# Minibinder mutations at a helical surface of CinA

Target, the damage-inducible protein CinA from Hyphomicrobiales: MEKVPSENDIVARANAVMRRLTHARLSVITAESCSGGLVCAVLSQAEGAGSSLQGGFIAYTKQQKEMSLGVPAALLAEVGSVAPEVARLMAEGALARSPADIALVLTGVVGPAEDEDGNPVGRVVFACGTREEAIGAETKEFGDIGPEDLRRLVVMHSLELLDGKITGLATGRDA

Starting design, a minibinder of 70 residues: MIAYMYVYMMKLPDGRYQLIILSRAEGKKTYEIFVFYSKDKKELLKKVEKVVKKAEKKGYKVYVKMKIIN

Predicted starting complex, target first:
């Protein structure tokens, strides 16, 4: 079980990531479901957000994922909202609909019950990528640890993915 | 062998089109996903033709359903 970050841990990581985005002259857009926009909100409070945070989509329902991000309804009906394919297409959709360099995406279940597709509480799929690559997805099982702690883990993991993407872009650009 | 391809084309706010192909062989549970972008619909339709032809070369009979959104 991962250690639940404190609010101060999250703030510190968001400031560090935002400073790196600003230094690299990179911008990020979010697409969130279960976190309700909390990742975007945390990033918005970091110094440098005005230059590096493009914005965010909140696509809580299947219908909104289609309407806002272009995720095909047929796919959502078949594989459910919490699927690697869906997270990838949420990221593609966010990048296609914004000038941001990086999309940071998550879809999952924070509770109190399983979602309509039977996905367990604590399952969250993340995607983080750019237009210049095939965007991958990662499934995390955080467990049913209560919604407050779960949201903190989800936010921290999102920031970690973004941080790693910035590092990967610097290395890949020089290679 | 049979493959089903669902093709979605939608207009983006910046004037480009996004093309999504969801390809699945009969009996499989997951989709292979292709995503293309262009300001020119004809280029995107050629991409669909290429994906279909590659599947046919592998021995698939391909059924295509196309939906244009916007």
């Amino acid at each position: 079980m991962e250690k639940v970050p404190s609010e101060n841990d999250i703030v510190a990581r968001a400031n560090a990531v935002m400073r790196r985005l600003t230094h690299a002259r990179l911008s990020v857009i979010t697409a969130e479901s279960c976190s309700g926009g909390l990742v975007c909100a945390v990033l918005s409070q970091a110094e440098g957000a005005g230059s590096s945070l493009q914005g965010g989509f909140i696509a809580y329902t299947k219908q909104q994922k289609e309407m806002s991000l272009g995720v095909p309804a047929a796919l959502l009906a078949e594989v459910g909202s919490v699927a690697p394919e869906v997270a990838r297409l949420m990221a593609e959709g966010a990048l296609a609909r914004s000038p941001a360099d990086i999309a940071l995406v998550l879809t999952g279940v924070v509770g109190p019950a399983e979602d309509e597709d039977g996905n367990p509480v604590g399952r969250v799929v993340f995607a983080c990528g750019t237009r210049e690559e095939a965007i991958g997805a990662e499934t995390k099982e955080f467990g049913d640890i209560g919604p407050e702690d779960l949201r903190r883990l989800v936010v921290m993991h999102s920031l970690e993915l973004l941080d790693g993407k910035i590092t990967g872009l610097a290395t890949g650009r020089d290679a | 062998m049979i493959a089903y391809m669902y093709v979605y084309m939608m207009k983006l706010p910046d004037g480009r089109y996004q093309l999504i192909i969801l390809s699945r062989a009969e009996g499989k549970k997951t989709y292979e996903i292709f995503v293309f972008y262009s300001k020119d619909k004809k280029e995107l339709l050629k991409k669909v033709e290429k994906v279909v032809k590659k599947a046919e070369k592998k021995g698939y009979k391909v059924y295509v359903k196309m939906k244009i959104i916007n």

The site on CinA was mostly helical. Its nonpolar part included Pro72, Leu75, Leu89 and Ala96, with Gly70 in a loop near Pro72. Its charged residues were Glu66, Glu78, Glu85, Glu92, Arg88 and Arg97. The starting binder met this surface with its first three β-strands and nearby loops.

All structures and outcomes here were computed, and none was checked by experiment. Each trial applied one or more binder mutations to the best design so far.

## The binder's helix and strand face

Trial 1 made E56R in the binder's helix, where Glu56 had no lasting contact with the target. The predicted verdict on the variant was inconsequential. Arg56 made no lasting contact either, which probably explains why reversing the charge mattered so little. The starting design was retained.

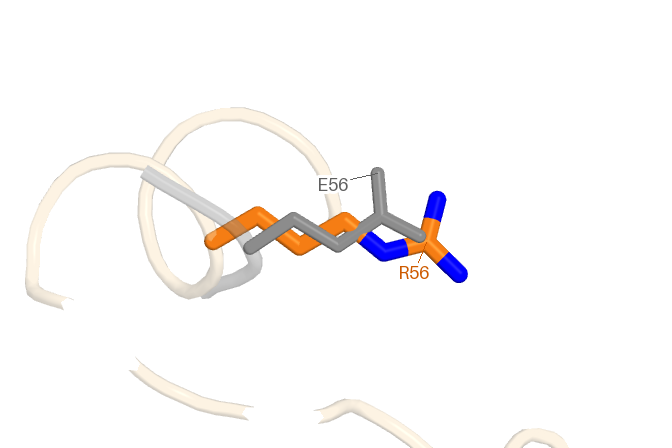
E56R, with no target residue near enough to draw, in the close-up colours of gray for the old side chain, orange for the new and blue for the target. Only one of the repeated predictions is pictured each time, with dashes for its possible hydrogen bonds; the text goes by what most predictions agree on, which may be fewer bonds.

Trial 2 combined D14W, I20G and I33V. Binder Asp14 had only grazed target Ala96, while Ile20 had rested on target Pro72 and Leu89, and Ile33 on target Glu85 and Leu89. The modelled outcome was a greatly destabilized complex, and the mutations were dropped. The variant could not be placed reliably on CinA. Shrinking both isoleucines plausibly removed nonpolar packing around target Leu89, and glycine may have weakened the strand, but no mutation was tested alone.

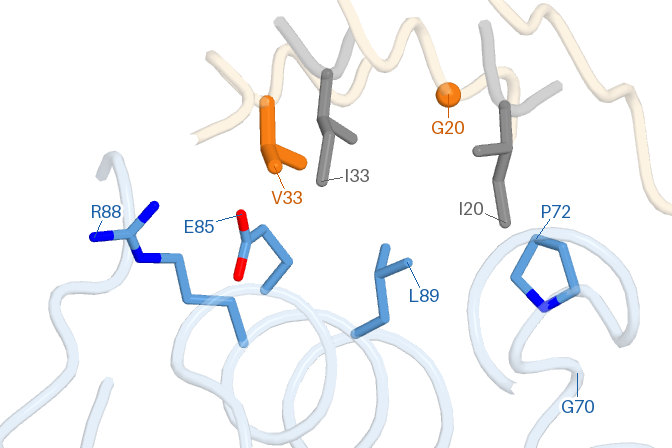
I33V and I20G, with target Gly70, Pro72, Glu85, Arg88 and Leu89.

Trial 3 combined Y4K, Y8Q and L22A. Binder Tyr4 had lacked a consistent partner, Tyr8 had lain against target Pro72, and Leu22 against target Pro72 and Leu75. The computed call was better, and this variant became the best design so far.

Binder Lys4 formed a salt bridge with target Glu78. Gln8 stayed on target Pro72 and added a hydrogen bond to the backbone of Gly70, while Ala22 touched only target Leu75. The binder's unchanged Tyr6 now lay against target Leu75 and Glu78, hydrogen bonding to the latter. The new polar pairings may have helped, as may the room freed by alanine, but this trial could not separate them.

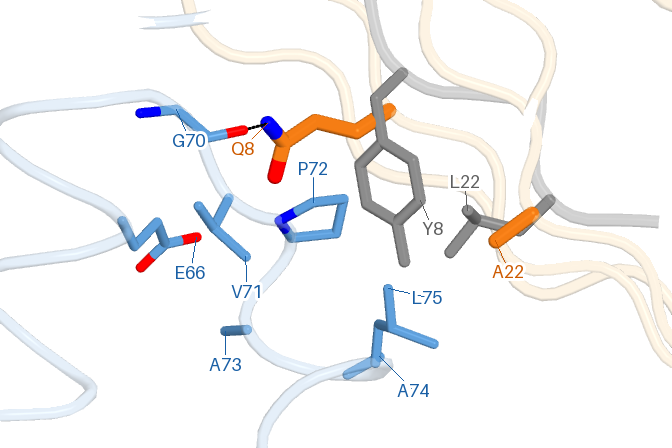
Y8Q and L22A, with target residues including Gly70, Pro72 and Leu75.

## Strand 3 and the loop near target Glu85

Trial 4 made I33L on strand 3, where Ile33 had contacted target Glu85 and Leu89. With this mutation, binding was expected to increase relative to the best design so far, and it was carried forward. Leu33 kept both contacts and also reached target Arg88. Leucine has the same volume as isoleucine but branches farther from the backbone, which probably gave a closer fit to target Leu89 and the nonpolar stems of its charged neighbours.

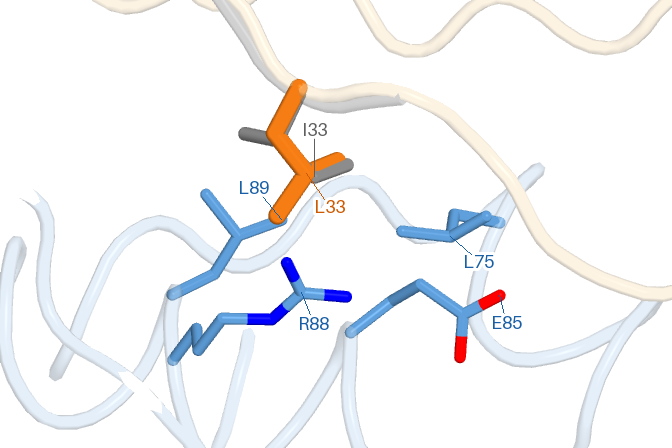
I33L, with target Leu75, Glu85, Arg88 and Leu89.

Trial 5 made T30S in the preceding loop, where Thr30 had only brushed target Glu85. The variant was judged inconsequential for predicted binding and was not kept. Ser30 was equally peripheral, so the missing methyl group apparently mattered little. A contact appeared between binder Lys65 and target Ala74 without evident benefit.

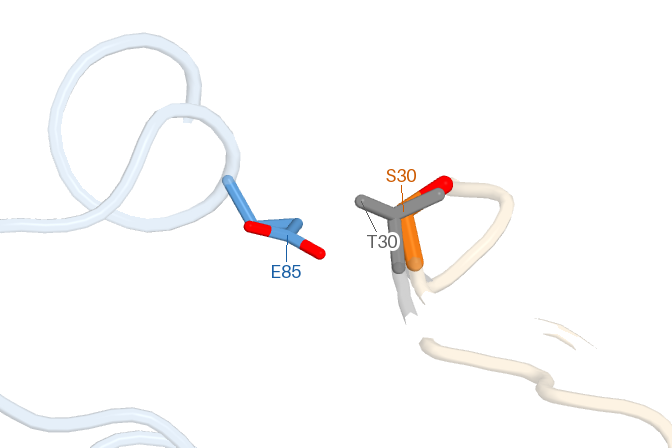
T30S, with target Glu85.

Trial 6 made K29E in the same loop, where Lys29 had made marginal contact with target Glu85. The mutation left the modelled complex about as stable as before, and Lys29 stayed. Glu29 also just skimmed target Glu85. An acid near another acid can be costly, but this side chain was probably too far out for its charge to count.

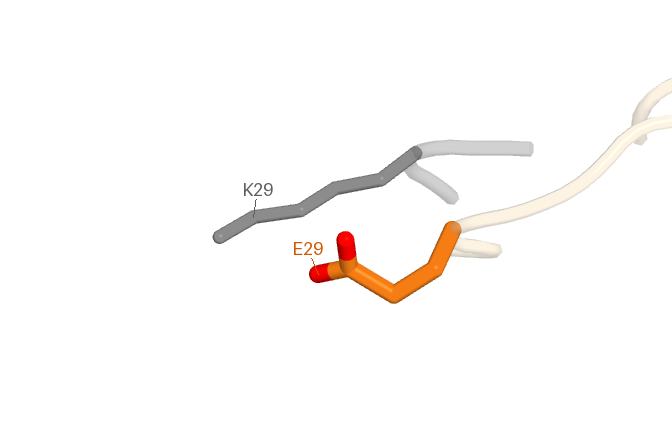
K29E, with no target residue close enough to be shown.

## The sheet across target Pro72, Leu89 and Ala96

Trial 7 combined M10R, Q18D and Y37W. Binder Met10 had rested on target Gly70, and Gln18 had lightly touched target Glu92, Gly93, Ala96 and Arg97. Tyr37 had hydrogen bonded to target Glu92 and lain against Ala96. The predicted outcome was a much less stable complex, and the set was discarded.

Binder Arg10 formed a salt bridge and a backbone hydrogen bond with target Glu66, but also approached the positive charge of target Arg97. Asp18 paired with that same arginine, and binder Arg16 gained a hydrogen bond to the backbone of target Ala96. Trp37 held no stable contact. Losing the tyrosine's interactions, charge repulsion, or both may have outweighed the new salt bridges, which often contribute little when exposed to water.

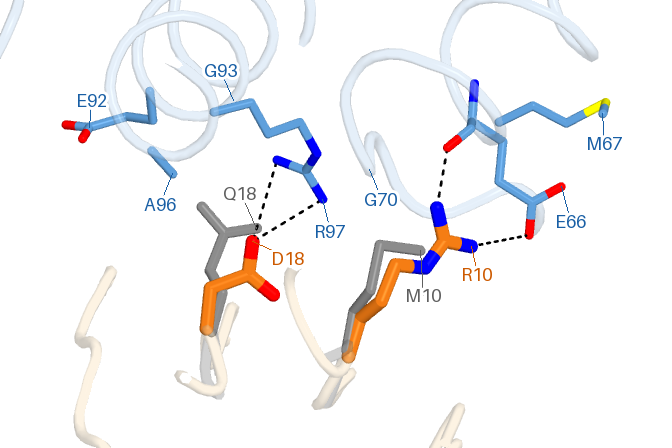
M10R and Q18D, with target residues including Glu66, Gly70, Glu92, Ala96 and Arg97.

Trial 8 combined Y6Q, L12K and I20E. Binder Tyr6 had covered target Ala74, Leu75 and Glu78, with a hydrogen bond to the last. Leu12 had contacted target Ala96 and Arg97, and Ile20 target Pro72 and Leu89. The computed call was far worse, and nothing was kept. No dependable bound arrangement emerged. A likely cause was the placing of polar and charged groups over nonpolar surface, where they would shed water without finding partners, though each mutation's share was unknown.

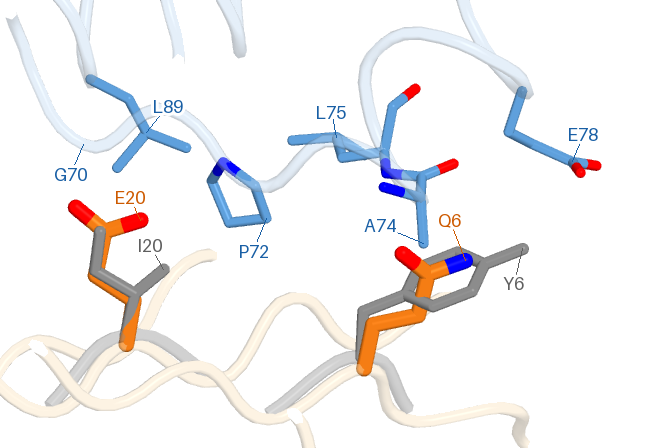
Y6Q and I20E, with the variant laid onto the earlier design's pose beside target Gly70, Pro72, Ala74, Leu75, Glu78 and Leu89.

Trial 9 made L33F, where Leu33 had sat against target Glu85, Arg88 and Leu89. Binding was expected to fall sharply relative to the best design so far, so leucine stayed. Phe33 kept those partners and added target Leu75, and binder Ile69 reached target Glu66. However, binder Ala22 lost target Leu75, and binder Tyr31 lost its packing on target Glu78 and its backbone hydrogen bond to Glu85. The ring was probably too bulky, gaining contact by displacing its neighbours.

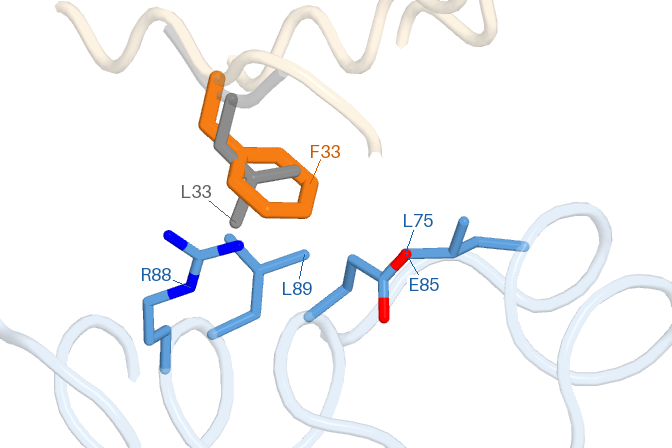
L33F, with target Leu75, Glu85, Arg88 and Leu89.

Trial 10 made Q8Y, restoring the starting residue where Gln8 had touched target Pro72 and hydrogen bonded to the backbone of Gly70. The predicted verdict was detrimental, and Gln8 was retained. Tyr8 still lay on target Pro72, but bonded to the backbone of Ala74 instead. This single mutation suggested that glutamine's reach to target Gly70 suited the loop better, and that Y8Q had contributed to the gain in trial 3.

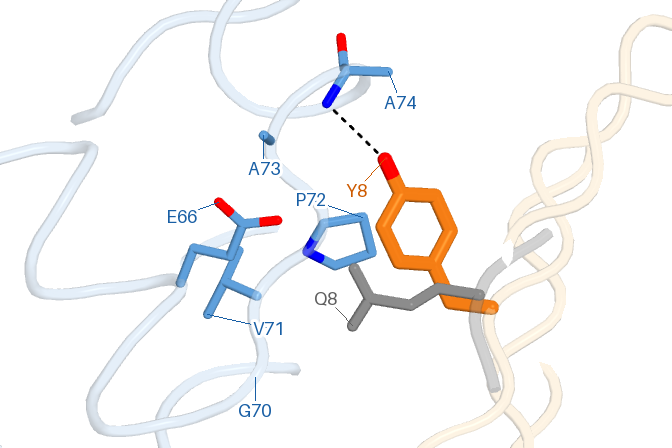
Q8Y, with target residues including Gly70, Pro72 and Ala74.

## Around target Glu78 and Arg97

Trial 11 made Y31N. Binder Tyr31 had contacted target Leu75, Glu78, Val79 and Glu85, and its backbone had hydrogen bonded to Glu85. The modelled outcome was essentially unchanged stability, and Tyr31 remained.

Asn31 kept the backbone bond and the contacts with target Leu75 and Glu85, and added hydrogen bonds to target Glu78 and Glu85. Binder Arg24 settled against target Glu78, while binder Lys4 lost its salt bridge there. The gains seemed to offset the losses, suggesting that either an aromatic ring or a small amide could serve at this position.

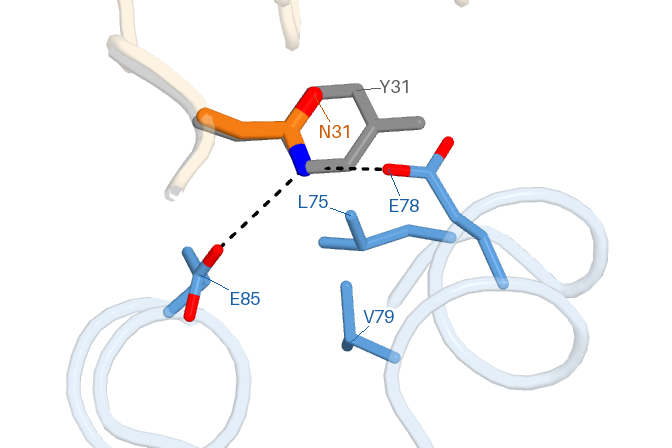
Y31N, with target Leu75, Glu78, Val79 and Glu85.

Trial 12 combined K4E, Q8M and R24K. Binder Lys4 and Arg24 had each formed a salt bridge with target Glu78, and Gln8 had engaged target Gly70 and Pro72. The predicted call was worse, and the set was dropped.

Glu4 put a negative charge near target Glu78, and the shorter Lys24 made no persistent contact. Met8 lay against target Glu66, Gly70 and Pro72 without glutamine's hydrogen bond, and binder Met10 lost target Gly70. Giving up the charge pairing and the backbone bond probably both hurt, in unknown proportions.

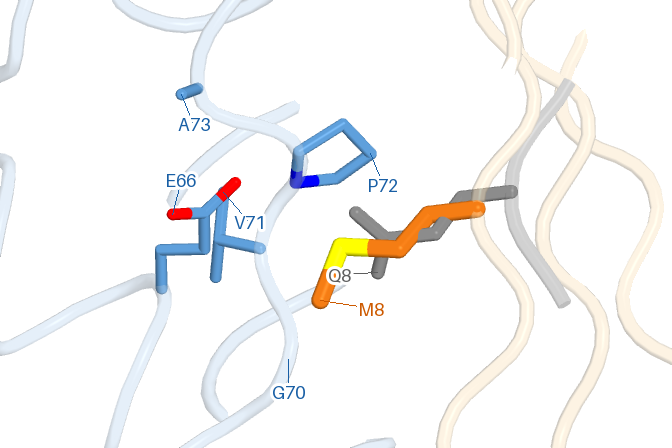
Q8M, with target residues including Glu66, Gly70 and Pro72.

Trial 13 combined K4L, L12G and R24F. Binder Lys4 and Arg24 had paired with target Glu78, and Leu12 had rested on target Ala96 and Arg97. Binding was expected to drop far below that of the best design so far, and the variant was set aside. Its position on CinA was too uncertain to assign contacts. Leucine and phenylalanine cannot form salt bridges and glycine has no side chain to pack, so the binder may have lost its hold on both patches at once.

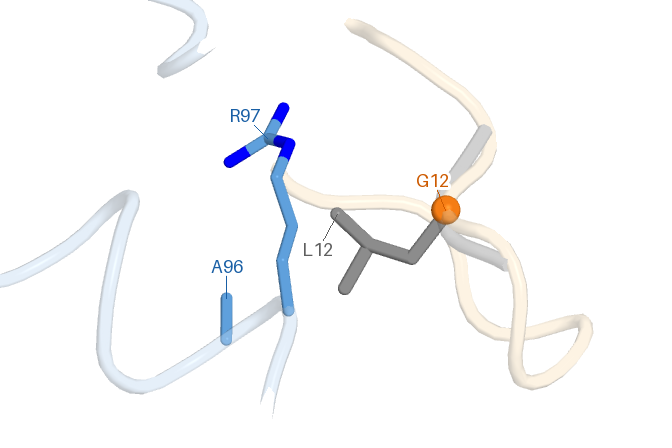
L12G, with the variant laid onto the earlier design's pose beside target Ala96 and Arg97.

Trial 14 combined P13L, D14N and L33F. Binder Pro13 and Asp14 had grazed target Arg97 and Ala96, respectively, and Leu33 had contacted target Glu85, Arg88 and Leu89. The computed outcome was a strongly destabilized complex, and none of the mutations was kept. No convincing binding mode was found. L33F had been very unfavourable alone and could account for much of this, leaving the effect of the loop mutations unresolved.

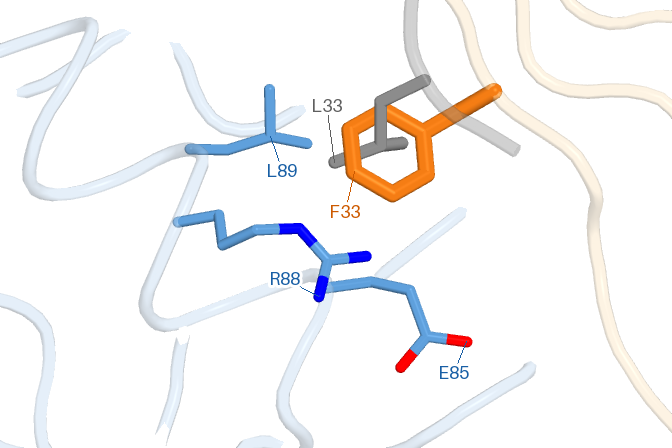
L33F, with target Glu85, Arg88 and Leu89.

Trial 15 made Y6L on strand 1, where Tyr6 had lain on target Ala74, Leu75 and Glu78 and hydrogen bonded to Glu78. The predicted call was better, and the mutation was adopted.

Leu6 touched only target Ala74 and Leu75. Elsewhere, binder Leu12 lost target Arg97, Ala22 lost target Leu75, and Tyr31 no longer packed against target Glu78. A compact aliphatic side chain may have fitted this nonpolar patch more comfortably, but the contacts alone did not explain the gain.

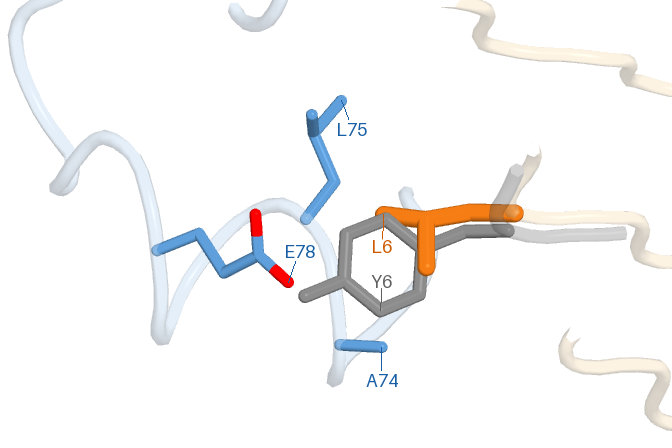
Y6L, with target Ala74, Leu75 and Glu78.

## The whole interface

The best design overall carried Y4K, Y6L, Y8Q, L22A and I33L. It was predicted to bind far better than the starting design, and its interface was modelled with confidence.

Final design: MIAKMLVQMMKLPDGRYQLIIASRAEGKKTYELFVFYSKDKKELLKKVEKVVKKAEKKGYKVYVKMKIIN

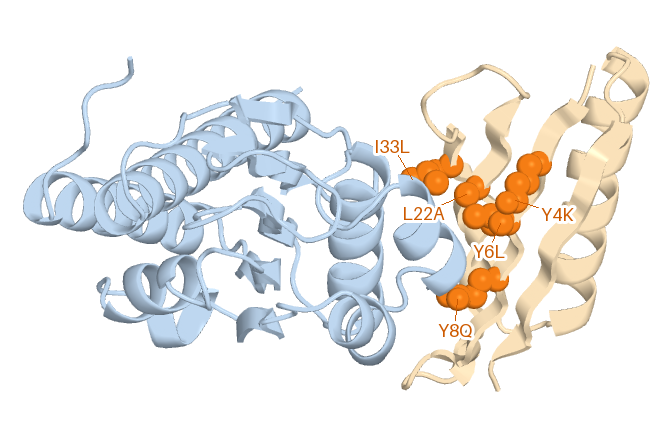
The whole final complex, with the target in pale blue, the binder in pale orange and the side chains that differ from the start as orange spheres.

The predictions favoured a binder with medium-sized aliphatic side chains over the nonpolar surface: Leu6 on target Ala74 and Leu75, and Leu33 on target Glu85, Arg88 and Leu89. They also favoured Gln8, whose amide could bond to the backbone of target Gly70. Single mutations supported each of these choices. Binder position 31 accepted tyrosine or asparagine, both with a backbone hydrogen bond to target Glu85.

Combined mutations gave less direct support for keeping binder Ile20 on target Pro72 and Leu89, Leu12 on target Ala96, Tyr37 bonded to target Glu92, and positive Lys4 and Arg24 beside target Glu78. Binder Met10 on target Gly70, Val35 on target Glu92 and Lys67 paired with target Glu66 completed the interface, though none was tested alone.

The predictions disfavoured phenylalanine at binder position 33 and tyrosine at 8. They also disfavoured combinations that put glycine or a charge at 12 or 20, replaced Tyr37 with tryptophan, or left target Glu78 without a positive partner.